Engineer: The target is a DUF2960 domain-containing protein: MTHKVRYKFNGVAKEISFSYSRYRNMHEAVADAEGLDLTHFLQTEQRVATISKGKATVRNFRDAEFVKMGFTELYFLKNGQE

The starting nanobody is: QVQLQESGGGLVQAGGSLRLSCKASGIILSISIVTWYRQAPGKERELVALIMSDGTTETVDSVKGRFTISRDNVQNTVYLEMNNLKPEDTAVYYCNADNVSRGLNYWGQGTQVTVSS

Computed backbone of the complex, before any changes:
């Protein structure tokens, strides 16, 4: 199933199509669309995940780091493709 | 010319306390993830505690309630306060600073902690 993801990158609004067959989550999809290398981020995310008491810490880390990379207003269109 | 300098290690009796410091220059710790690791002789290096840029902390279960990580942004220093020390805490303790968005990752030289029974 293909989803639509909307986001701003450095203030510029964009929309891409996303599928879980290609990406684990929308964060990885938008980073790939902007040509960003997530290798270091993913290694650090795994370290946070290993020590975390719950998933909220990992999600908060990921959201904060994506803001630092320039992503804002990142979301799926609800009920699919809108 | 980034430097991380650990200090505060030493020899202490079981049940005692130490406070380790990781002072940084050339990298800003308040926008980094700072992690304490330790490595005992003959063992793999293991994660002990971390503090994130927003101040969130996590510690491994084996030191929960005994170790506290904290940060002083003015001094650009991260601390590991270790209480109720046990012989199994004996290790070289390393500080790691990771500014993920800038791709900067640095290690200190380590400080020895020895806990006698």
């Amino acid at each position: 199933m293909t989803h639509k993801v909307r986001y701003k990158f450095n203030g510029v609004a964009k929309e891409i199509s996303f599928s879980y067959s290609r990406y684990r989550n929308m964060h990885e999809a938008v980073a790939d669309a902007e040509g960003l290398d997530l290798t270091h981020f993913l290694q650090t995310e795994q370290r946070v995940a290993t020590i975390s008491k719950g998933k909220a810490t990992v999600r908060n880390f990921r959201d904060a780091e994506f803001v630092k990379m320039g992503f804002t207003e990142l979301y799926f269109l609800k009920n699919g493709q809108e | 010319q980034v430097q991380l300098q650990e200090s505060g290690g030493g020899l202490v009796q079981a049940g005692g306390s130490l406070r380790l410091s990781c002072k940084a220059s050339g990298i800003i710790l308040s926008i980094s993830i700072v992690t304490w690791y330790r490595q005992a002789p003959g063992k793999e290096r293991e994660l002990v505690a971390l503090i994130m840029s927003d101040g969130t902390t996590e510690t491994v279960d084996s030191v929960k309630g005994r170790f506290t990580i904290s940060r002083d942004n003015v001094q650009n220093t991260v601390y590991l306060e270790m209480n109720n020390l046990k012989p199994e805490d004996t290790a070289v303790y390393y500080c790691n600073a990771d500014n993920v968005s800038r791709g900067l990752n640095y290690w200190g030289q380590g400080t020895q902690v020895t806990v006698s029974s």

Analyst: The structures are computed, so every effect on binding is a prediction, not a measurement.

Engineer: Numbering sequentially along each chain, what does T59→Y do in the binder's CDR2?

Analyst: Predicted affinity is essentially unchanged, so the parent sequence stays. T59's backbone hydrogen bond to target K53 disappears, and tyrosine only grazes target I51. Binder K64 now rests against K53, adding contact but bringing like charges together.

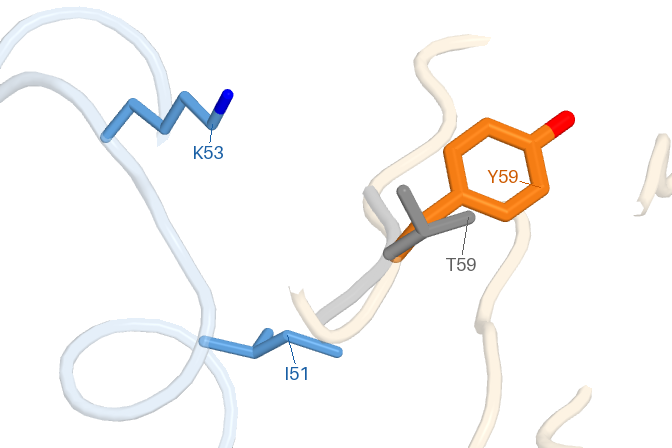
T59→Y near target I51 and K53, with the old side chain gray, the new one orange and target residues blue. Here and below, any dashes link polar atoms that lie close in one sampled model; the text counts only contacts that most of the models share.

Engineer: What about I31→R/E58→K, in CDR1 and CDR2?

Analyst: The pair is predicted to be tolerated, but isn't kept. Either residue at 31 only brushes target K68. Lysine at 58 loses target S52 but retains I51 and the hydrogen bond to T57, suggesting that a negative charge is dispensable here.

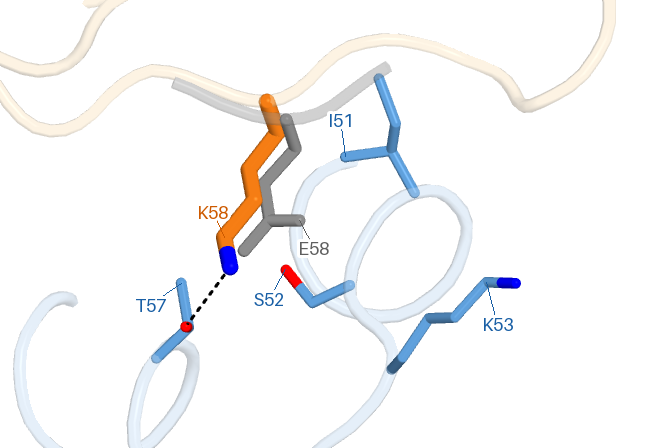
E58→K beside target I51, S52, K53 and T57.

Engineer: And L50→F in CDR2 with S101→G in CDR3?

Analyst: Predicted affinity decreases. In the parent sequence, L50 lies against target I51 and S101 against target K68, but this design has no reliable placement. The ring may crowd the interface, or glycine may loosen the loop.

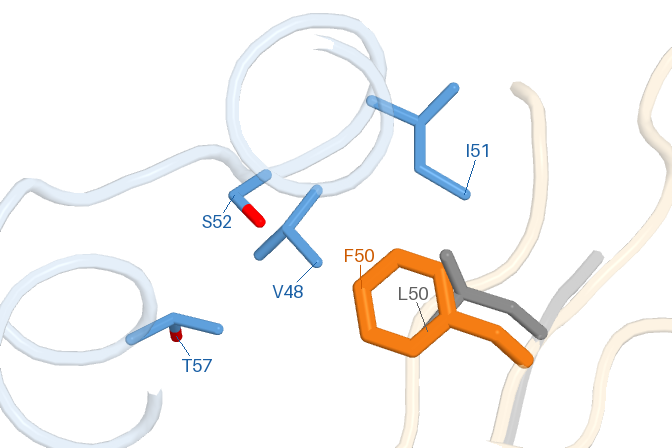
L50→F with target V48, I51, S52 and T57.

Engineer: How does E58→S/T59→E fare in CDR2?

Analyst: Predicted affinity holds level, and the parent sequence stands. The short serine keeps target I51 but loses S52 and T57, while position 59 gives up its backbone bond to target K53. Those contacts appear expendable.

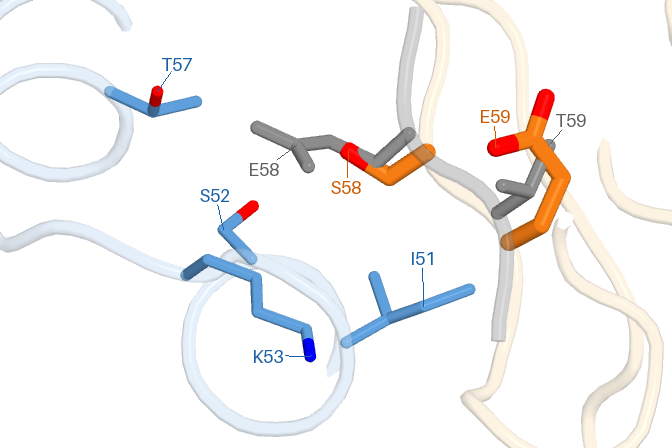
E58→S/T59→E near target I51, S52, K53 and T57.

Engineer: What happens with D98→F/N105→T in CDR3?

Analyst: It is predicted to be damaging. Binder D98 hydrogen-bonds to target H40 and T44 and forms a salt bridge with R47, while binder N105 touches H40. No dependable complex emerges for this design. Phenylalanine cannot supply those polar bonds, a plausible cause, though threonine may contribute.

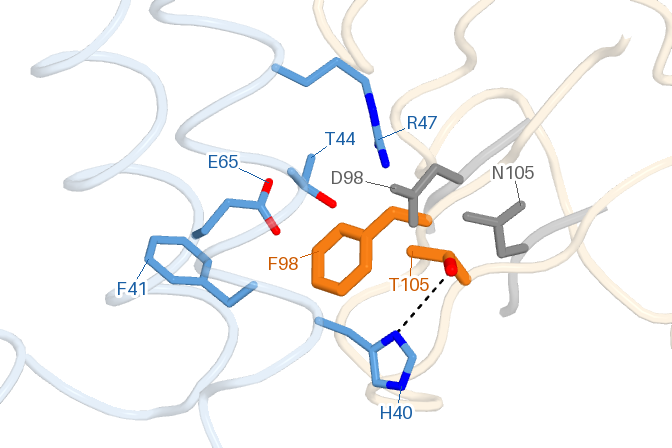
D98→F/N105→T with target H40, T44 and R47.

Engineer: And I33→V/S101→A, in CDR1 and CDR3?

Analyst: Predicted affinity increases, and this becomes the parent sequence. The smaller valine still meets target F61. Alanine keeps target K68 and adds a backbone hydrogen bond to E65, although binder E58 stops packing against target T57. The new bond may help, but neither mutation is isolated.

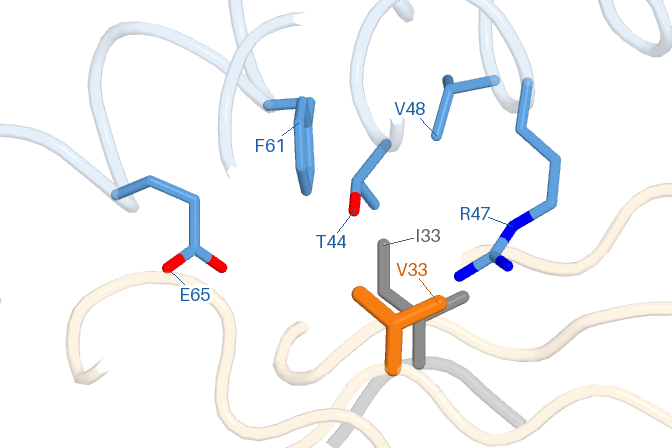
I33→V near target T44, V48 and F61.

Engineer: What does V100→K do in CDR3?

Analyst: Predicted affinity decreases sharply. Valine nestles among target F41, T44, F61 and E65, whereas the lysine design cannot be placed confidently. A long, charged side chain probably suits this partly aromatic pocket poorly.

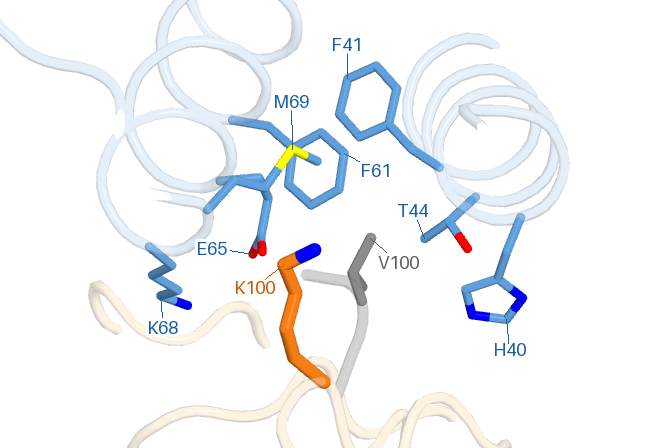
V100→K laid onto the parent sequence's pose, with target F41, T44, F61 and E65.

Engineer: How about S32→T in CDR1?

Analyst: It is predicted to be advantageous and is carried forward. Neither residue touches the target consistently, so direct contacts don't explain the gain.

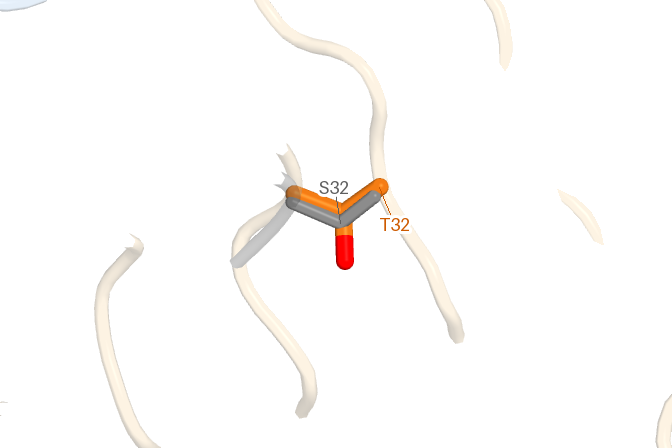
S32→T, with no target residue close enough to draw.

Engineer: And E58→D/V100→I, in CDR2 and CDR3?

Analyst: Together they are predicted to be severely damaging. The parent sequence's E58 touches target I51 and S52 and now forms a salt bridge with K53, while V100 sits by target F41 and F61. The new arrangement is uncertain. Isoleucine may overfill the pocket, or aspartate may be too short.

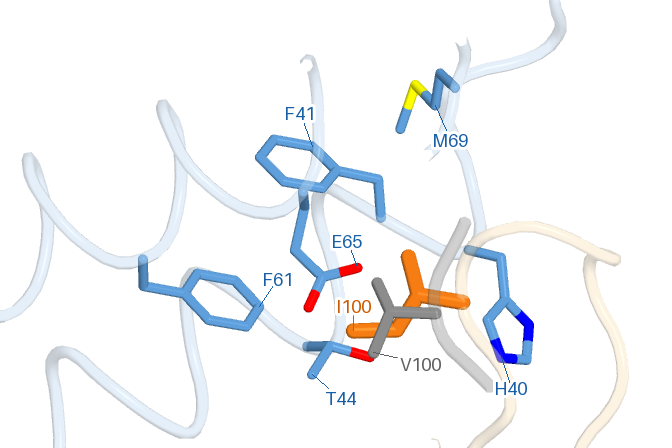
V100→I among target F41, T44, F61 and E65.

Engineer: What about E58→K alone?

Analyst: Predicted affinity barely moves, so the parent sequence keeps E58. Lysine loses the salt bridge to target K53 but lies along I51, S52 and T57. Packing by its long hydrocarbon stem may compensate.

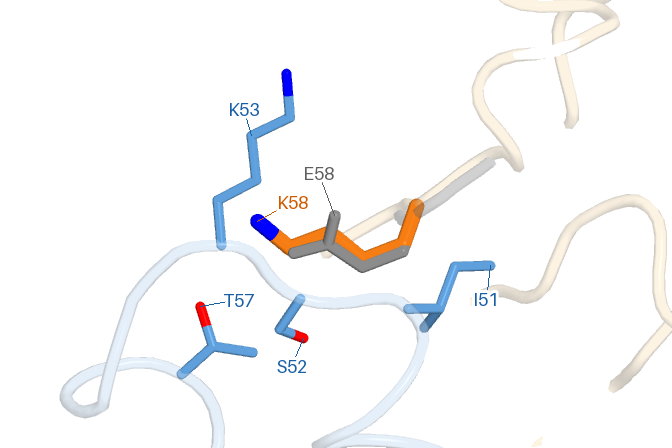
E58→K alongside target I51, S52, K53 and T57.

Engineer: What comes of E58→R/D98→N?

Analyst: There is a large decrease in predicted affinity. Arginine trades target S52 and K53 for a hydrogen bond to T57. Neutral asparagine keeps the bond to target T44 but loses H40 and the R47 salt bridge. Binder I31 and A101 also lose backbone bonds, despite new packing elsewhere. Since 58 accepts lysine, the missing charge at 98 is the likelier cause.

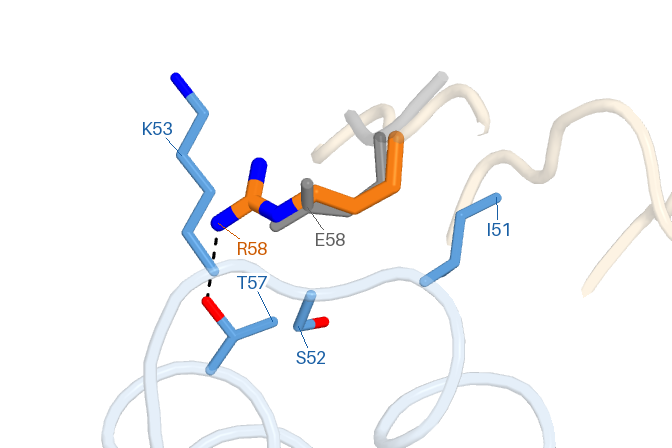
E58→R near target I51, S52, K53 and T57.

Engineer: And V33→P/A101→G, in CDR1 and CDR3?

Analyst: This combination is predicted to be very damaging. V33 ordinarily meets target F61, and A101 meets target E65, K68 and M69, but no trustworthy pose remains. Proline restricts the backbone and glycine frees it, so either could disturb its loop.

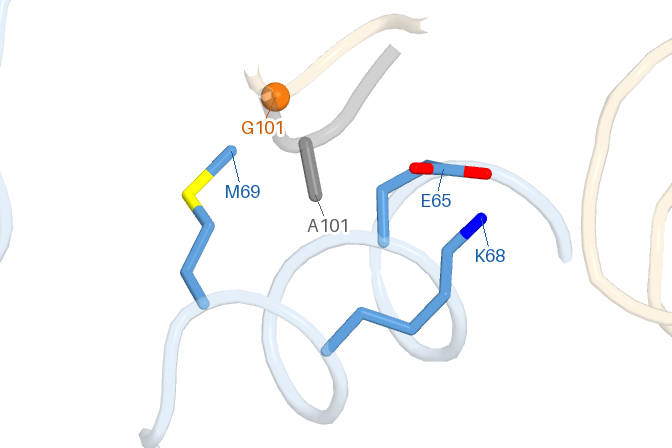
A101→G beside target E65, K68 and M69.

Engineer: How does L50→V/E58→D do in CDR2?

Analyst: Predicted affinity decreases steeply. Both shorter residues still reach target I51, and aspartate exchanges the K53 salt bridge for a hydrogen bond to target S52. However, binder M52 loses target T57 and F61, and binder D98 packs less against H40. Shortening may shift how the binder sits.

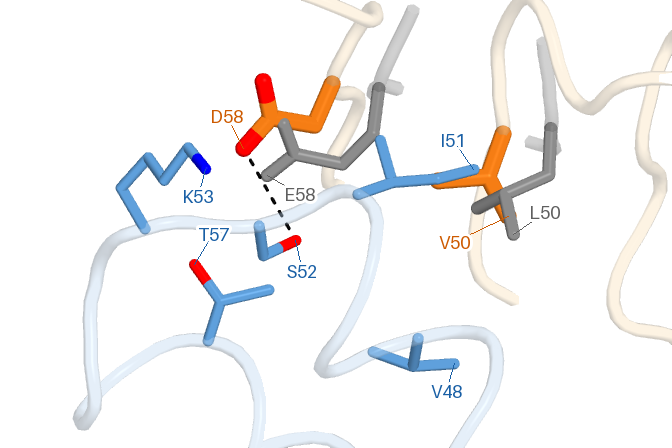
L50→V/E58→D with target I51, S52, K53 and T57.

Engineer: What about M52→L/G103→A, in CDR2 and CDR3?

Analyst: Predicted affinity increases, and both join the parent sequence. Leucine keeps the hydrophobic contacts with target V48 and F61 while dropping T57. Alanine rests against target H40, which glycine hardly reaches. Reduced flexibility or the added methyl could help, but their shares are unknown.

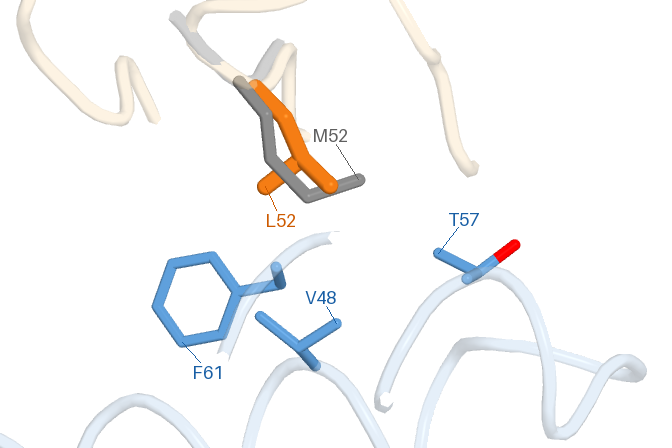
M52→L beside target V48, T57 and F61.

Engineer: And D98→I in CDR3?

Analyst: It is predicted to be highly damaging. Isoleucine still touches target H40 but loses the hydrogen bonds to H40 and T44 and the R47 salt bridge. Binder I31, V33 and L52 each lose a contact too. Binder T35 and Y37 pick up hydrogen bonds to R47, apparently a poor substitute for aspartate's carboxylate.

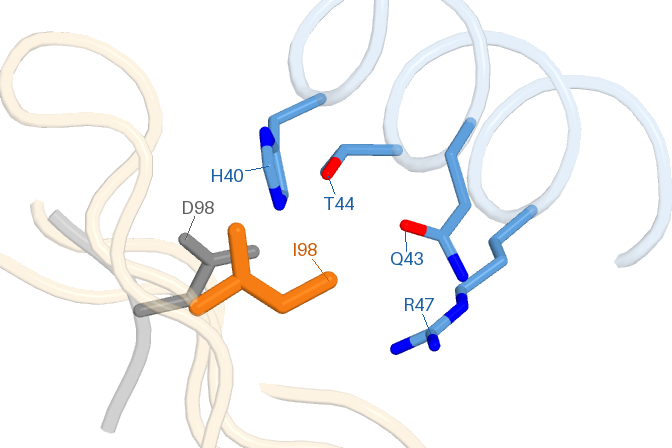
D98→I with target H40, Q43, T44 and R47.

Engineer: What does L50→I/E58→L do in CDR2?

Analyst: Predicted affinity stays about the same, and neither is adopted. Isoleucine preserves the contact with target I51, while leucine keeps I51 and S52 and adds target V48. Extra hydrophobic contact here seems to bring little.

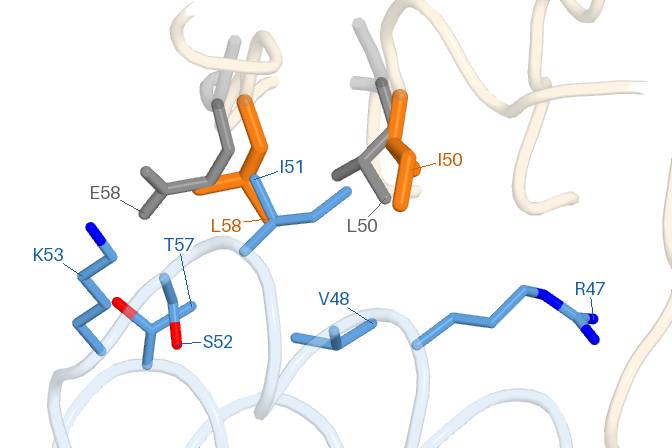
L50→I/E58→L near target V48, I51 and S52.

Engineer: How about E58→K/N105→D, in CDR2 and CDR3?

Analyst: The pair is predicted to be advantageous and enters the parent sequence. Lysine adds target T57 to I51 and S52, and aspartate settles against target H40, which asparagine now only skims. E58→K alone is neutral in an earlier background, hinting that D105 or the combination is responsible.

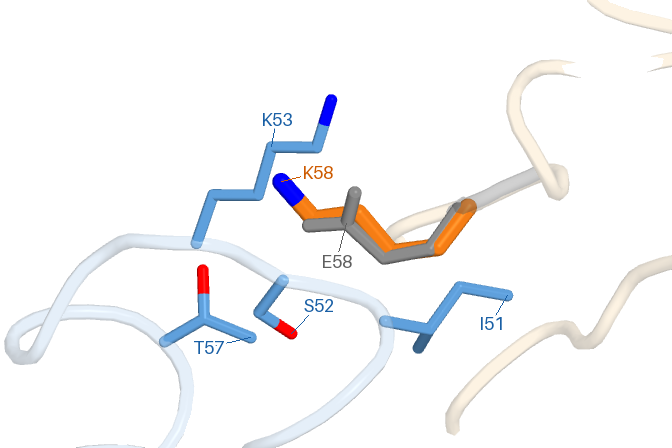
E58→K with target I51, S52, K53 and T57.

Engineer: And K58→L/A103→N, in the same loops?

Analyst: They are predicted to be tolerated, leaving the parent sequence unchanged. Leucine swaps target T57 for V48, and asparagine hydrogen-bonds to target D37 and the H40 backbone. Losses elsewhere may offset this, including binder D98's bond to T44 and binder L50's contact with I51.

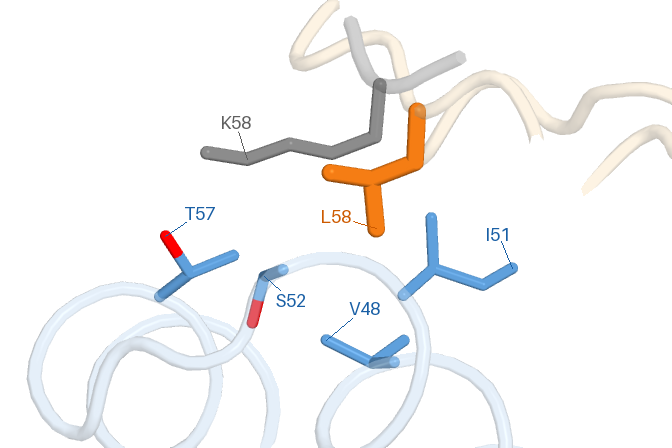
K58→L near target V48, I51, S52 and T57.

Engineer: What happens with L52→R in CDR2?

Analyst: Predicted affinity decreases greatly. Leucine covers target V48 and F61, while the arginine design finds no convincing pose. Burying a large, charged group on that hydrophobic patch is probably costly.

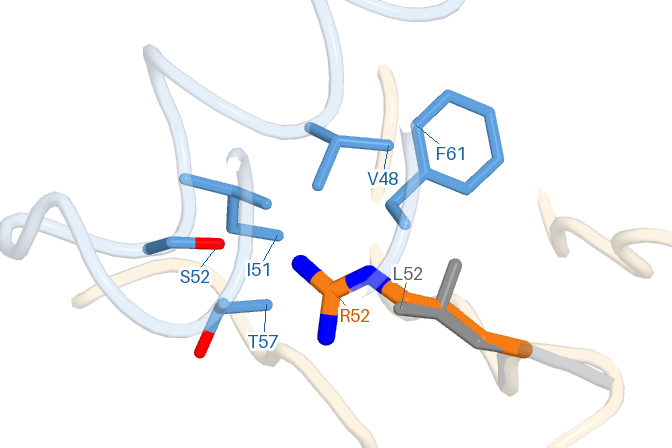
L52→R laid onto the parent sequence's pose, with target V48, T57 and F61.

Engineer: Which design is best overall?

Analyst: The one carrying S32→T/I33→V/M52→L/E58→K/S101→A/G103→A/N105→D, with predicted affinity far above the start: QVQLQESGGGLVQAGGSLRLSCKASGIILSITVVTWYRQAPGKERELVALILSDGTTKTVDSVKGRFTISRDNVQNTVYLEMNNLKPEDTAVYYCNADNVARALDYWGQGTQVTVSS

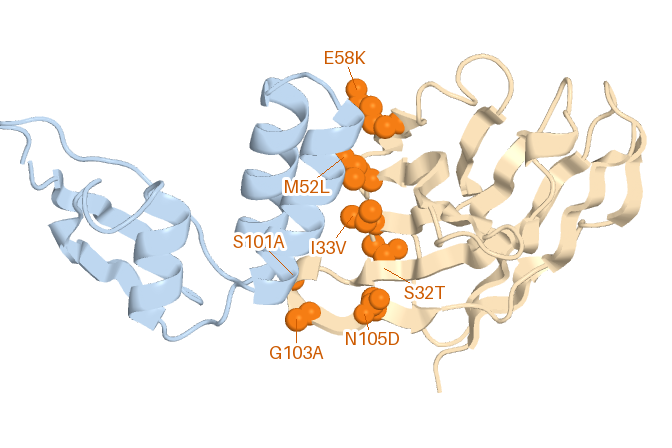
The final complex, with the target pale blue, the binder pale orange and side chains differing from the start as orange spheres.

Engineer: What does this target want from a binder?

Analyst: The predictions favor aspartate at binder position 98, facing target H40, T44 and R47. They also favor moderately sized hydrophobic residues: valine at 100 for target F41 and F61, leucine at 52 for target V48 and F61, and leucine or isoleucine at 50 for target I51. Binder T32 is favored without steady contact, while support for V33, L52, A101, A103 and D105 over the starting residues comes from paired mutations.

Position 58 is permissive, accepting glutamate, lysine, serine or leucine. The predictions argue against removing the carboxylate at 98 or putting positive charge at 52 or 100. On paired evidence only, they also disfavor aspartate at 58, phenylalanine or valine at 50, proline at 33 and glycine at 101.